The target was 2-amino-4-hydroxy-6-hydroxymethyldihydropteridine pyrophosphokinase, a folate biosynthesis enzyme from Xanthomonadaceae.

Target sequence: MSAPSDCDRSPGCEAAIGLGANLGDPVATLRSAFDALAALPGTRLLAASPLYRSAAWGRQDQPPFVNAVARLHTRLEPDVLLEALLRIEAGHGRVRADDPALRWGPRLLDLDLLLYGARRIDTPGLRVPHPHLHERAFALRPLLDVWPDAAIPGLGPARDLLPGVDEAGVVRLDDGDDRSDRRL

Starting 70-residue minibinder: MEELVDRIADAIIEALKKMSSEDRKKFRAAFKEFMDKYMESPSGDPEAKKKKIFAIDIWLDVEGYLKAVR

Co-folded model of the target and the binder:
Amino acid sequence: MSAPSDCDRSPGCEAAIGLGANLGDPVATLRSAFDALAALPGTRLLAASPLYRSAAWGRQDQPPFVNAVARLHTRLEPDVLLEALLRIEAGHGRVRADDPALRWGPRLLDLDLLLYGARRIDTPGLRVPHPHLHERAFALRPLLDVWPDAAIPGLGPARDLLPGVDEAGVVRLDDGDDRSDRRL
Amino acid sequence: MEELVDRIADAIIEALKKMSSEDRKKFRAAFKEFMDKYMESPSGDPEAKKKKIFAIDIWLDVEGYLKAVR
Repeated sequence: MSAPSDCDRSPGCEAAIGLGANLGDPVATLRSAFDALAALPGTRLLAASPLYRSAAWGRQDQPPFVNAVARLHTRLEPDVLLEALLRIEAGHGRVRADDPALRWGPRLLDLDLLLYGARRIDTPGLRVPHPHLHERAFALRPLLDVWPDAAIPGLGPARDLLPGVDEAGVVRLDDGDDRSDRRL
Repeated sequence: MEELVDRIADAIIEALKKMSSEDRKKFRAAFKEFMDKYMESPSGDPEAKKKKIFAIDIWLDVEGYLKAVR
């Protein structure tokens, strides 16, 4: 039996995935992405944050993004998890058949590996913690919703960083009563 | 490599189309269980990691189909 890693005691590691979309139906896109993350082998979706809209200062040239964070428990190694994220992104933008109407189907989905346990990873193609996590209210707020005790390696508790970040224009989407009929 | 993934996933999907909805659910459960165990195994060398990546890509294509039909 090999020596356990820092994750073997609690089979796997916890990871935070940032989600973003702004084309087509971004709410439906993020819901589909949560389902895809929950279905990954060796992985459980521990919590899905509320959805947030990033209202930009510019009006017509800054399309709104919808953002969220998924908290996962995963046995996927960081490189394998990254590949799964890239594949899920591609699946949301791929044309599967001989469909000449590319214009009506593809949606852009951004999936970012924000945290992978307490690890610091800096290789070509993967940096964890995500290098901009500490600067982005649209990531920190949903992260704290699902992981109040999250720590950013090298920077400390995420909850201590949020007061120093400009939160203007980051609005929780389901804090109104506009879609209560969906009964989730 | 991605072309090979797609060809293998397409072959699996064609077989699944010939199954009942109940049998597709049984297949998914068995496939997920195998994949969970496979991802749990050690992958200390680069070749084992490449195999896991290949398997994940096939899983995602097949799961995408299974979700679309249910």

The target site comprised two helices and adjoining loops, with nonpolar Ala39, Leu40, Pro41, Leu76, Val80, Ala84 and Ile88 bordered by charged Asp35, Arg75, Asp79, Glu83 and Arg87. All structures and binding effects were computed rather than measured. Each mutant was built on and compared with the template, the best binder up to that point.

The first mutant was Lys32→Leu + Asp36→Val + Glu40→Gln + Lys52→Gln. The original residues had, respectively, touched target Pro41, hydrogen-bonded to the target Gly42 backbone, paired with target Arg75 and touched target Val80. The predicted verdict was a severely impaired binder. No reliable binding geometry emerged, possibly because a hydrogen bond and a salt bridge were removed together.

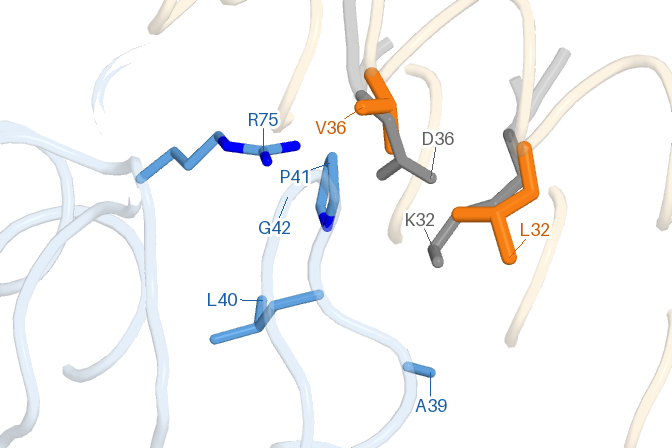
Lys32→Leu and Asp36→Val near target Pro41, Gly42 and Arg75, with old side chains gray, new ones orange and target residues blue. Only one of the repeated predictions is pictured each time, with dashes for its possible hydrogen bonds; the discussion ignores those that don't recur across predictions.

Lys32→Val + Met35→Ile + Asp36→Leu + Asp61→Tyr altered the binder's contacts with target Pro41 and Gly42, and its Asp61 salt bridge to target Arg87. Predicted affinity fell far below the template's. The binder's placement was uncertain. Leucine cannot supply aspartate's hydrogen bond, and β-branched residues suit helices poorly, so several mutations may have contributed.

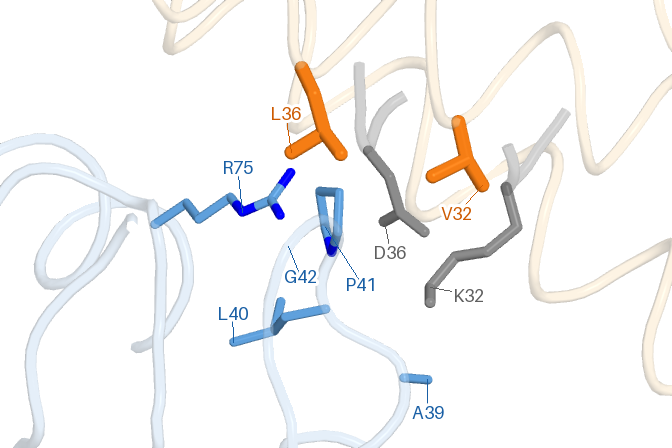
Asp36→Leu and Lys32→Val beside target Pro41 and Gly42.

In Asp6→Pro + Lys32→Gln, the replaced residues had paired with target Arg87 and leaned on target Pro41, respectively. Modelled binding went down sharply. Pro6 made no lasting contact, and Gln32 only grazed target Ala39. Proline probably strained the first helix, while glutamine left Pro41 less covered.

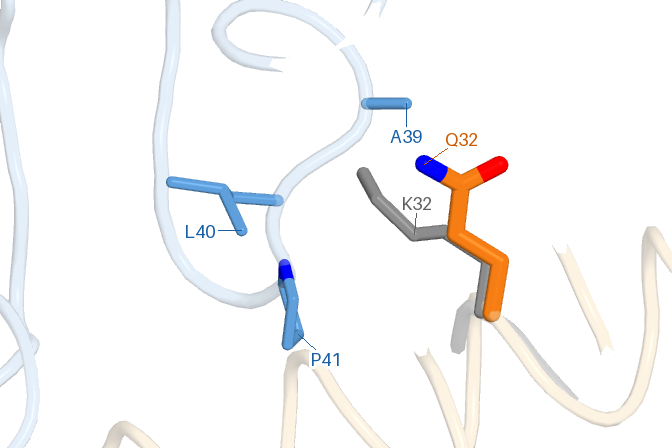
Lys32→Gln near target Ala39, Leu40 and Pro41.

Lys32→Tyr + Met35→Glu replaced side chains that both rested on target Pro41. The mutant was predicted to be greatly impaired. It had no well-defined docking position; a rigid ring and a carboxylate may have fitted the proline less well than long, flexible chains.

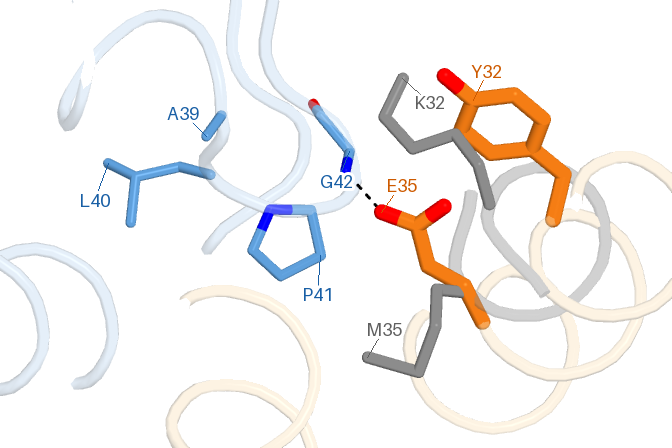
Met35→Glu and Lys32→Tyr around target Pro41.

Asp6→Trp + Glu63→Tyr put aromatics in place of a partner of target Arg87 and a glutamate that brushed target Ala39. Computed affinity diminished. Trp6 reached target Arg96 and Tyr63 lay against Ala39, but binder Ile53 lost target Val80, and binder Leu60 lost target Ala84 and Arg87. Peripheral bulk may have loosened the central packing.

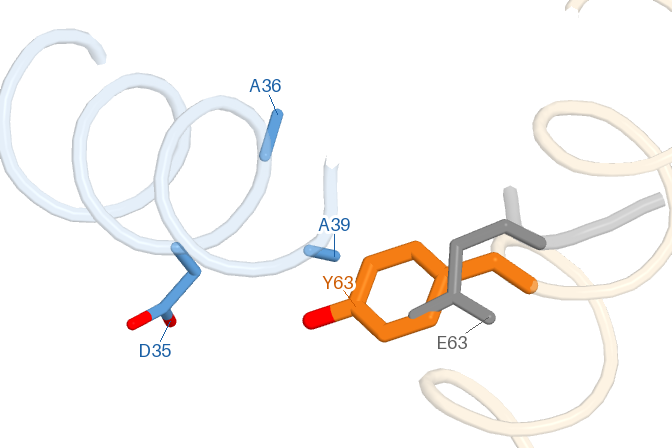
Glu63→Tyr near target Asp35, Ala36 and Ala39.

Lys32→Tyr + Lys49→Thr + Asp57→Leu + Trp59→Gln changed residues that had engaged, in order, target Pro41, Asp79, Arg87, and both Pro41 and the Ala39 backbone. Predicted binding dropped steeply. No dependable complex was obtained, plausibly reflecting loss of the indole and of the Asp79 salt bridge.

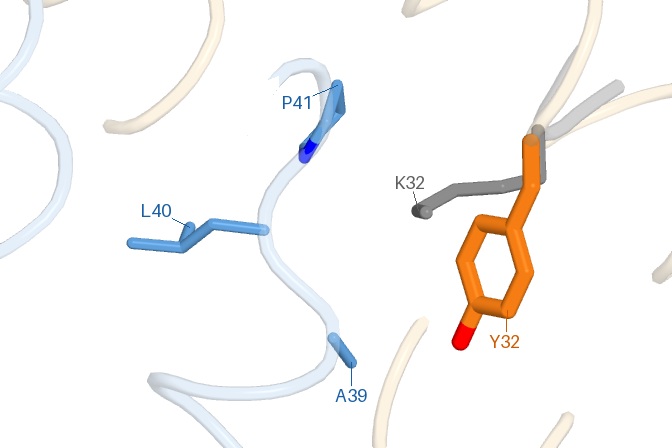
Lys32→Tyr, overlaid on the template's pose, near target Ala39 and Pro41.

Met35→Glu + Glu63→Arg replaced a methionine on target Pro41 and a glutamate at the edge of target Ala39. The prediction was a much weaker binder. Its orientation was unresolved. As in the earlier Glu35 mutant, charge beside the nonpolar proline was a likely liability, though Arg63 could not be excluded.

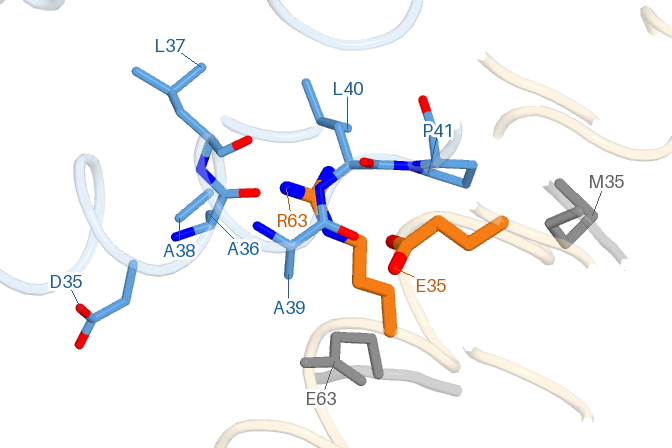
Glu63→Arg and Met35→Glu, overlaid on the template's pose, along target Asp35 to Pro41.

Met39→Lys + Lys49→Tyr + Ile56→Gly + Leu60→Ala changed the partner of target Asp79 and the residues covering target Leu40, Pro41, Leu76, Ala84 and Ile88. Expected affinity was greatly reduced. No credible pose remained, consistent with removal of much of the hydrophobic core.

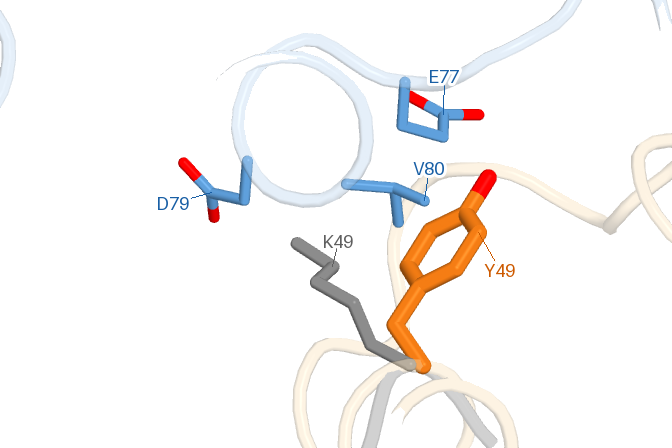
Lys49→Tyr, overlaid on the template's pose, near target Glu77, Asp79 and Val80.

In Met39→Ser + Leu60→Ile, the methionine had spanned target Pro41 and Leu76, and the leucine had met target Leu40, Ala84, Arg87 and Ile88. Modelled binding fell heavily. Ile60 kept those partners, whereas Ser39 only skimmed its own and binder Ile56 lost Pro41. The short, polar serine was the likelier cause.

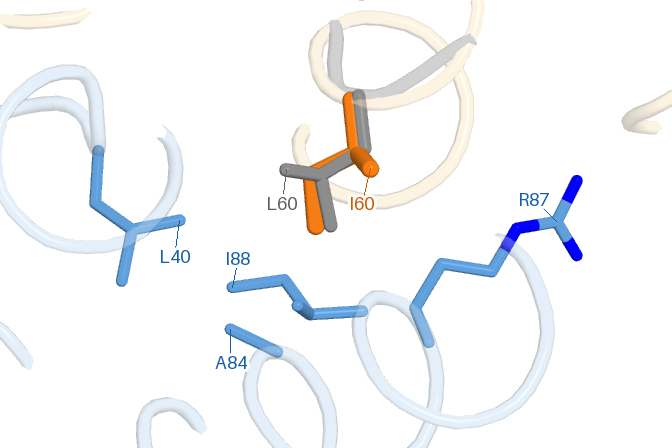
Leu60→Ile among target Leu40, Ala84, Arg87 and Ile88.

Asp6→Ser + Gly44→Asn replaced a salt-bridge partner of target Arg87 and a loop residue without steady target contact. The predicted verdict was an improved binder, which became the template. Neither new residue held the target, and binder Ile56 and Leu60 lost target Pro41 and Ala84, respectively. The contacts did not explain the gain, but the Asp6 bridge appeared dispensable.

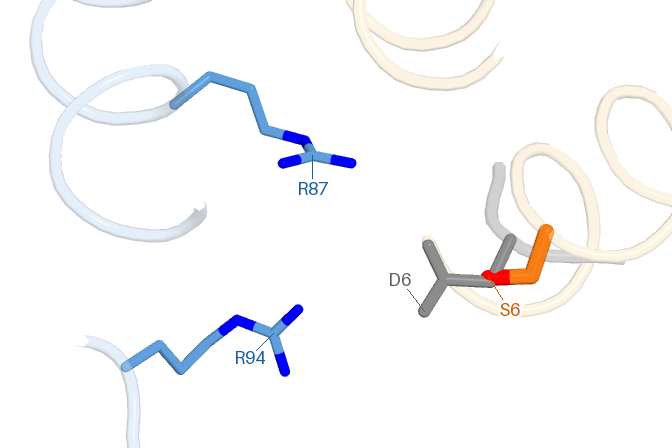
Asp6→Ser near target Arg87 and Arg94.

Trp59→Phe + Asp61→Glu + Glu63→Ala + Lys67→Arg followed. Trp59 had bonded to the target Ala39 backbone, Asp61 had paired with target Arg87, Glu63 now rested on Ala39, and Lys67 had grazed target Asp35 and Ala36. Predicted affinity declined. Phe59 still touched target Pro41 but lacked the hydrogen-bonding indole NH, a plausible cause. Glu61 and Ala63 made no stable contact, and Arg67 remained marginal.

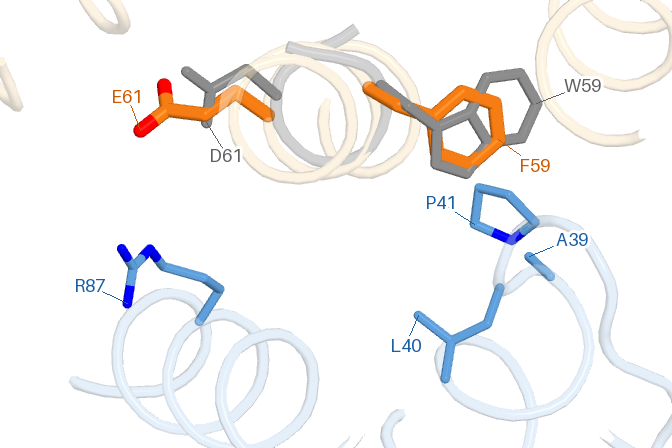
Trp59→Phe and Asp61→Glu with target Ala39, Pro41 and Arg87.

Asp57→Leu + Asp61→Glu changed an aspartate that brushed target Arg87 and another that paired with it. Computed binding went up, and both mutations were carried forward. Leu57 packed against Arg87 while Glu61 kept the salt bridge, and binder Ile56 and Leu60 regained target Pro41 and Ala84. Leucine probably suited the arginine's aliphatic stem and removed a negative charge near target Glu83. Both mutations had appeared in weaker mutants, so any benefit depended on context.

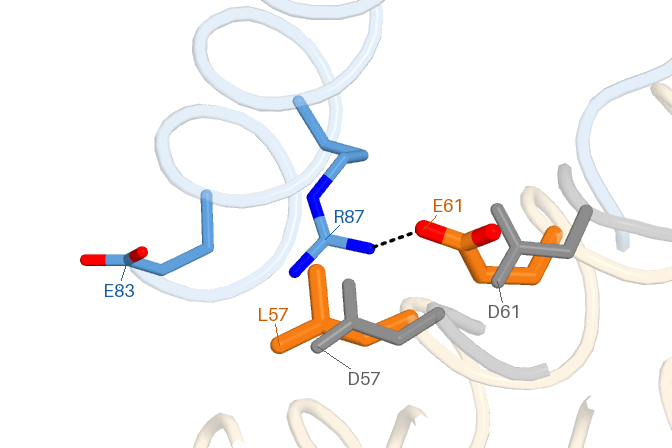
Asp61→Glu and Asp57→Leu beside target Glu83 and Arg87.

In Ile56→Leu + Leu60→Glu, the isoleucine had touched target Pro41, Leu76 and Ala84, and the leucine target Ala84, Arg87 and Ile88. The mutant was predicted to be severely impaired. Glu60 paired with Arg87 but left Ala84 and Ile88, Leu56 lost Leu76, and binder Met39 lost Pro41. A salt bridge apparently could not offset placing a carboxylate in a nonpolar patch.

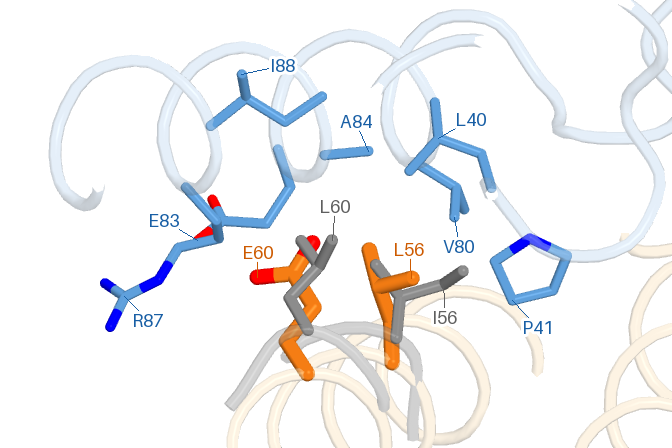
Ile56→Leu and Leu60→Glu facing target Pro41, Ala84, Arg87 and Ile88.

Asp45→Ser + Ile56→Val + Leu60→Ile + Lys67→Arg altered a noncontacting loop residue, the same core pair, and a lysine skirting target Asp35 and Ala36. Predicted affinity improved, making this the template. Val56 retained only target Ala84, but Ile60 added target Leu40, and Arg67 settled on Asp35 and Ala36. Binder Glu40 lost its salt bridge to target Arg75. Broader packing may have outweighed the losses, although no mutation was isolated.

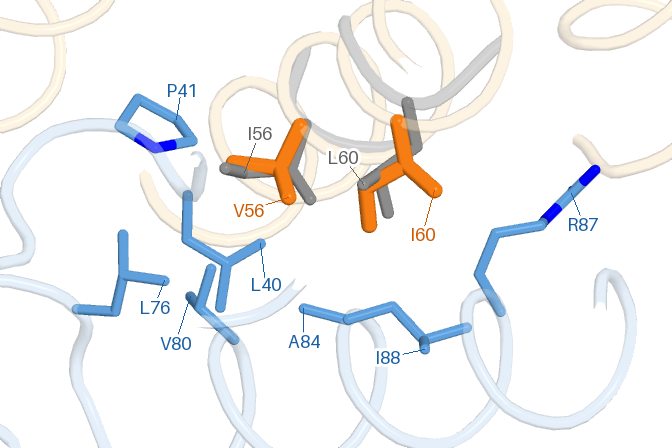
Leu60→Ile and Ile56→Val facing target Leu40, Leu76, Ala84 and Ile88.

Met39→Ser + Lys52→Ala + Leu57→Ile + Glu63→Ala changed residues resting, in order, on target Pro41 and Leu76, Val80, Arg87, and Ala39. Modelled binding went down sharply. Ala52 and Ile57 kept their partners, but Ser39 scarcely reached the target, Ala63 lost contact, and binder Lys49 left target Glu77 and Val80. This again suggested that position 39 needed a long nonpolar chain.

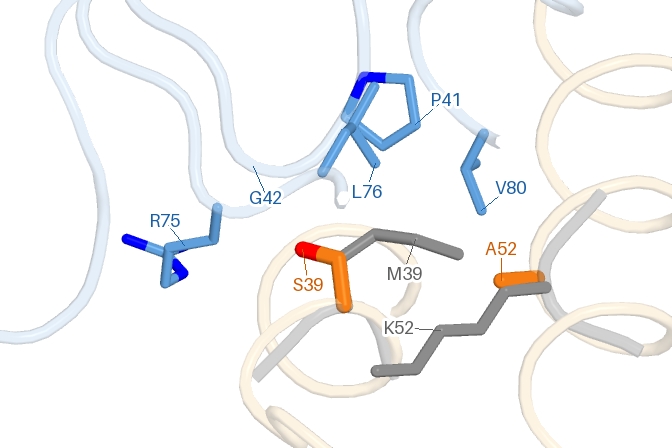
Met39→Ser and Lys52→Ala near target Pro41, Leu76 and Val80.

Glu63→Phe + Arg67→Lys replaced residues lying on target Ala39 and on target Asp35 and Ala36, respectively. The predicted verdict was an impaired binder. Phe63 kept Ala39, and Lys67 paired with Asp35 but lost Ala36. Binder Glu61 no longer packed on target Arg87. As with Tyr63, an aromatic at this edge may have disturbed packing elsewhere.

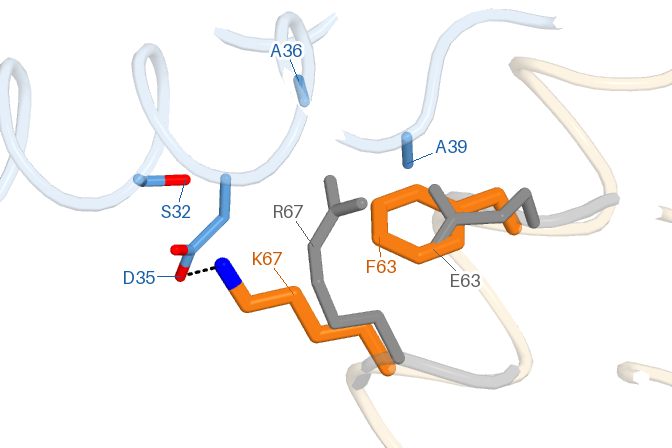
Arg67→Lys and Glu63→Phe beside target Asp35, Ala36 and Ala39.

The best design carried Asp6→Ser + Gly44→Asn + Asp45→Ser + Ile56→Val + Asp57→Leu + Leu60→Ile + Asp61→Glu + Lys67→Arg. It was predicted to bind far better than the starting design, through a confidently modelled interface.

Final sequence: MEELVSRIADAIIEALKKMSSEDRKKFRAAFKEFMDKYMESPSNSPEAKKKKIFAVLIWIEVEGYLRAVR

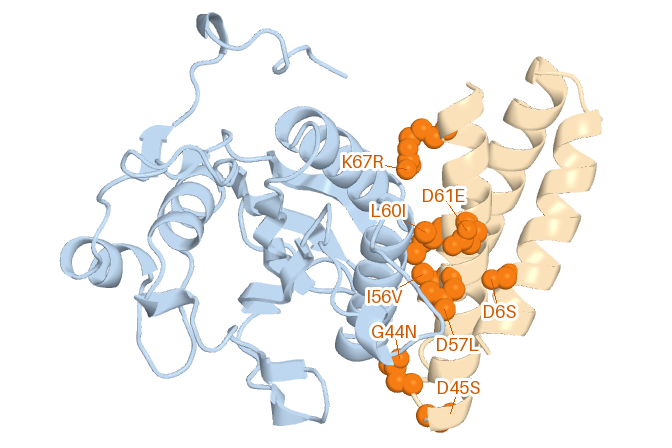
The final complex, with the target pale blue, the binder pale orange and side chains differing from the start as orange spheres.

Overall, the predictions favored a hydrophobic core: binder Met35, Met39 and Trp59 around target Pro41, Met39 also on target Leu76, and aliphatic residues at binder positions 53, 56 and 60 over target Val80, Ala84 and Ile88. Binder Asp36 and Trp59 supplied hydrogen bonds to the target backbone at Gly42 and Ala39. At the rim, the preferred arrangement placed binder Lys32 on target Pro41, Lys49 against target Asp79, Leu57 and Glu61 on target Arg87, Glu63 on target Ala39, and Arg67 over target Asp35 and Ala36. The predictions disfavored short or charged residues at binder positions 35, 39 and 60, replacement of Lys32 or Trp59, aromatics at position 63, proline in the first helix, and salt bridges gained at the expense of packing. Because every mutant combined mutations, these individual preferences remained inferences.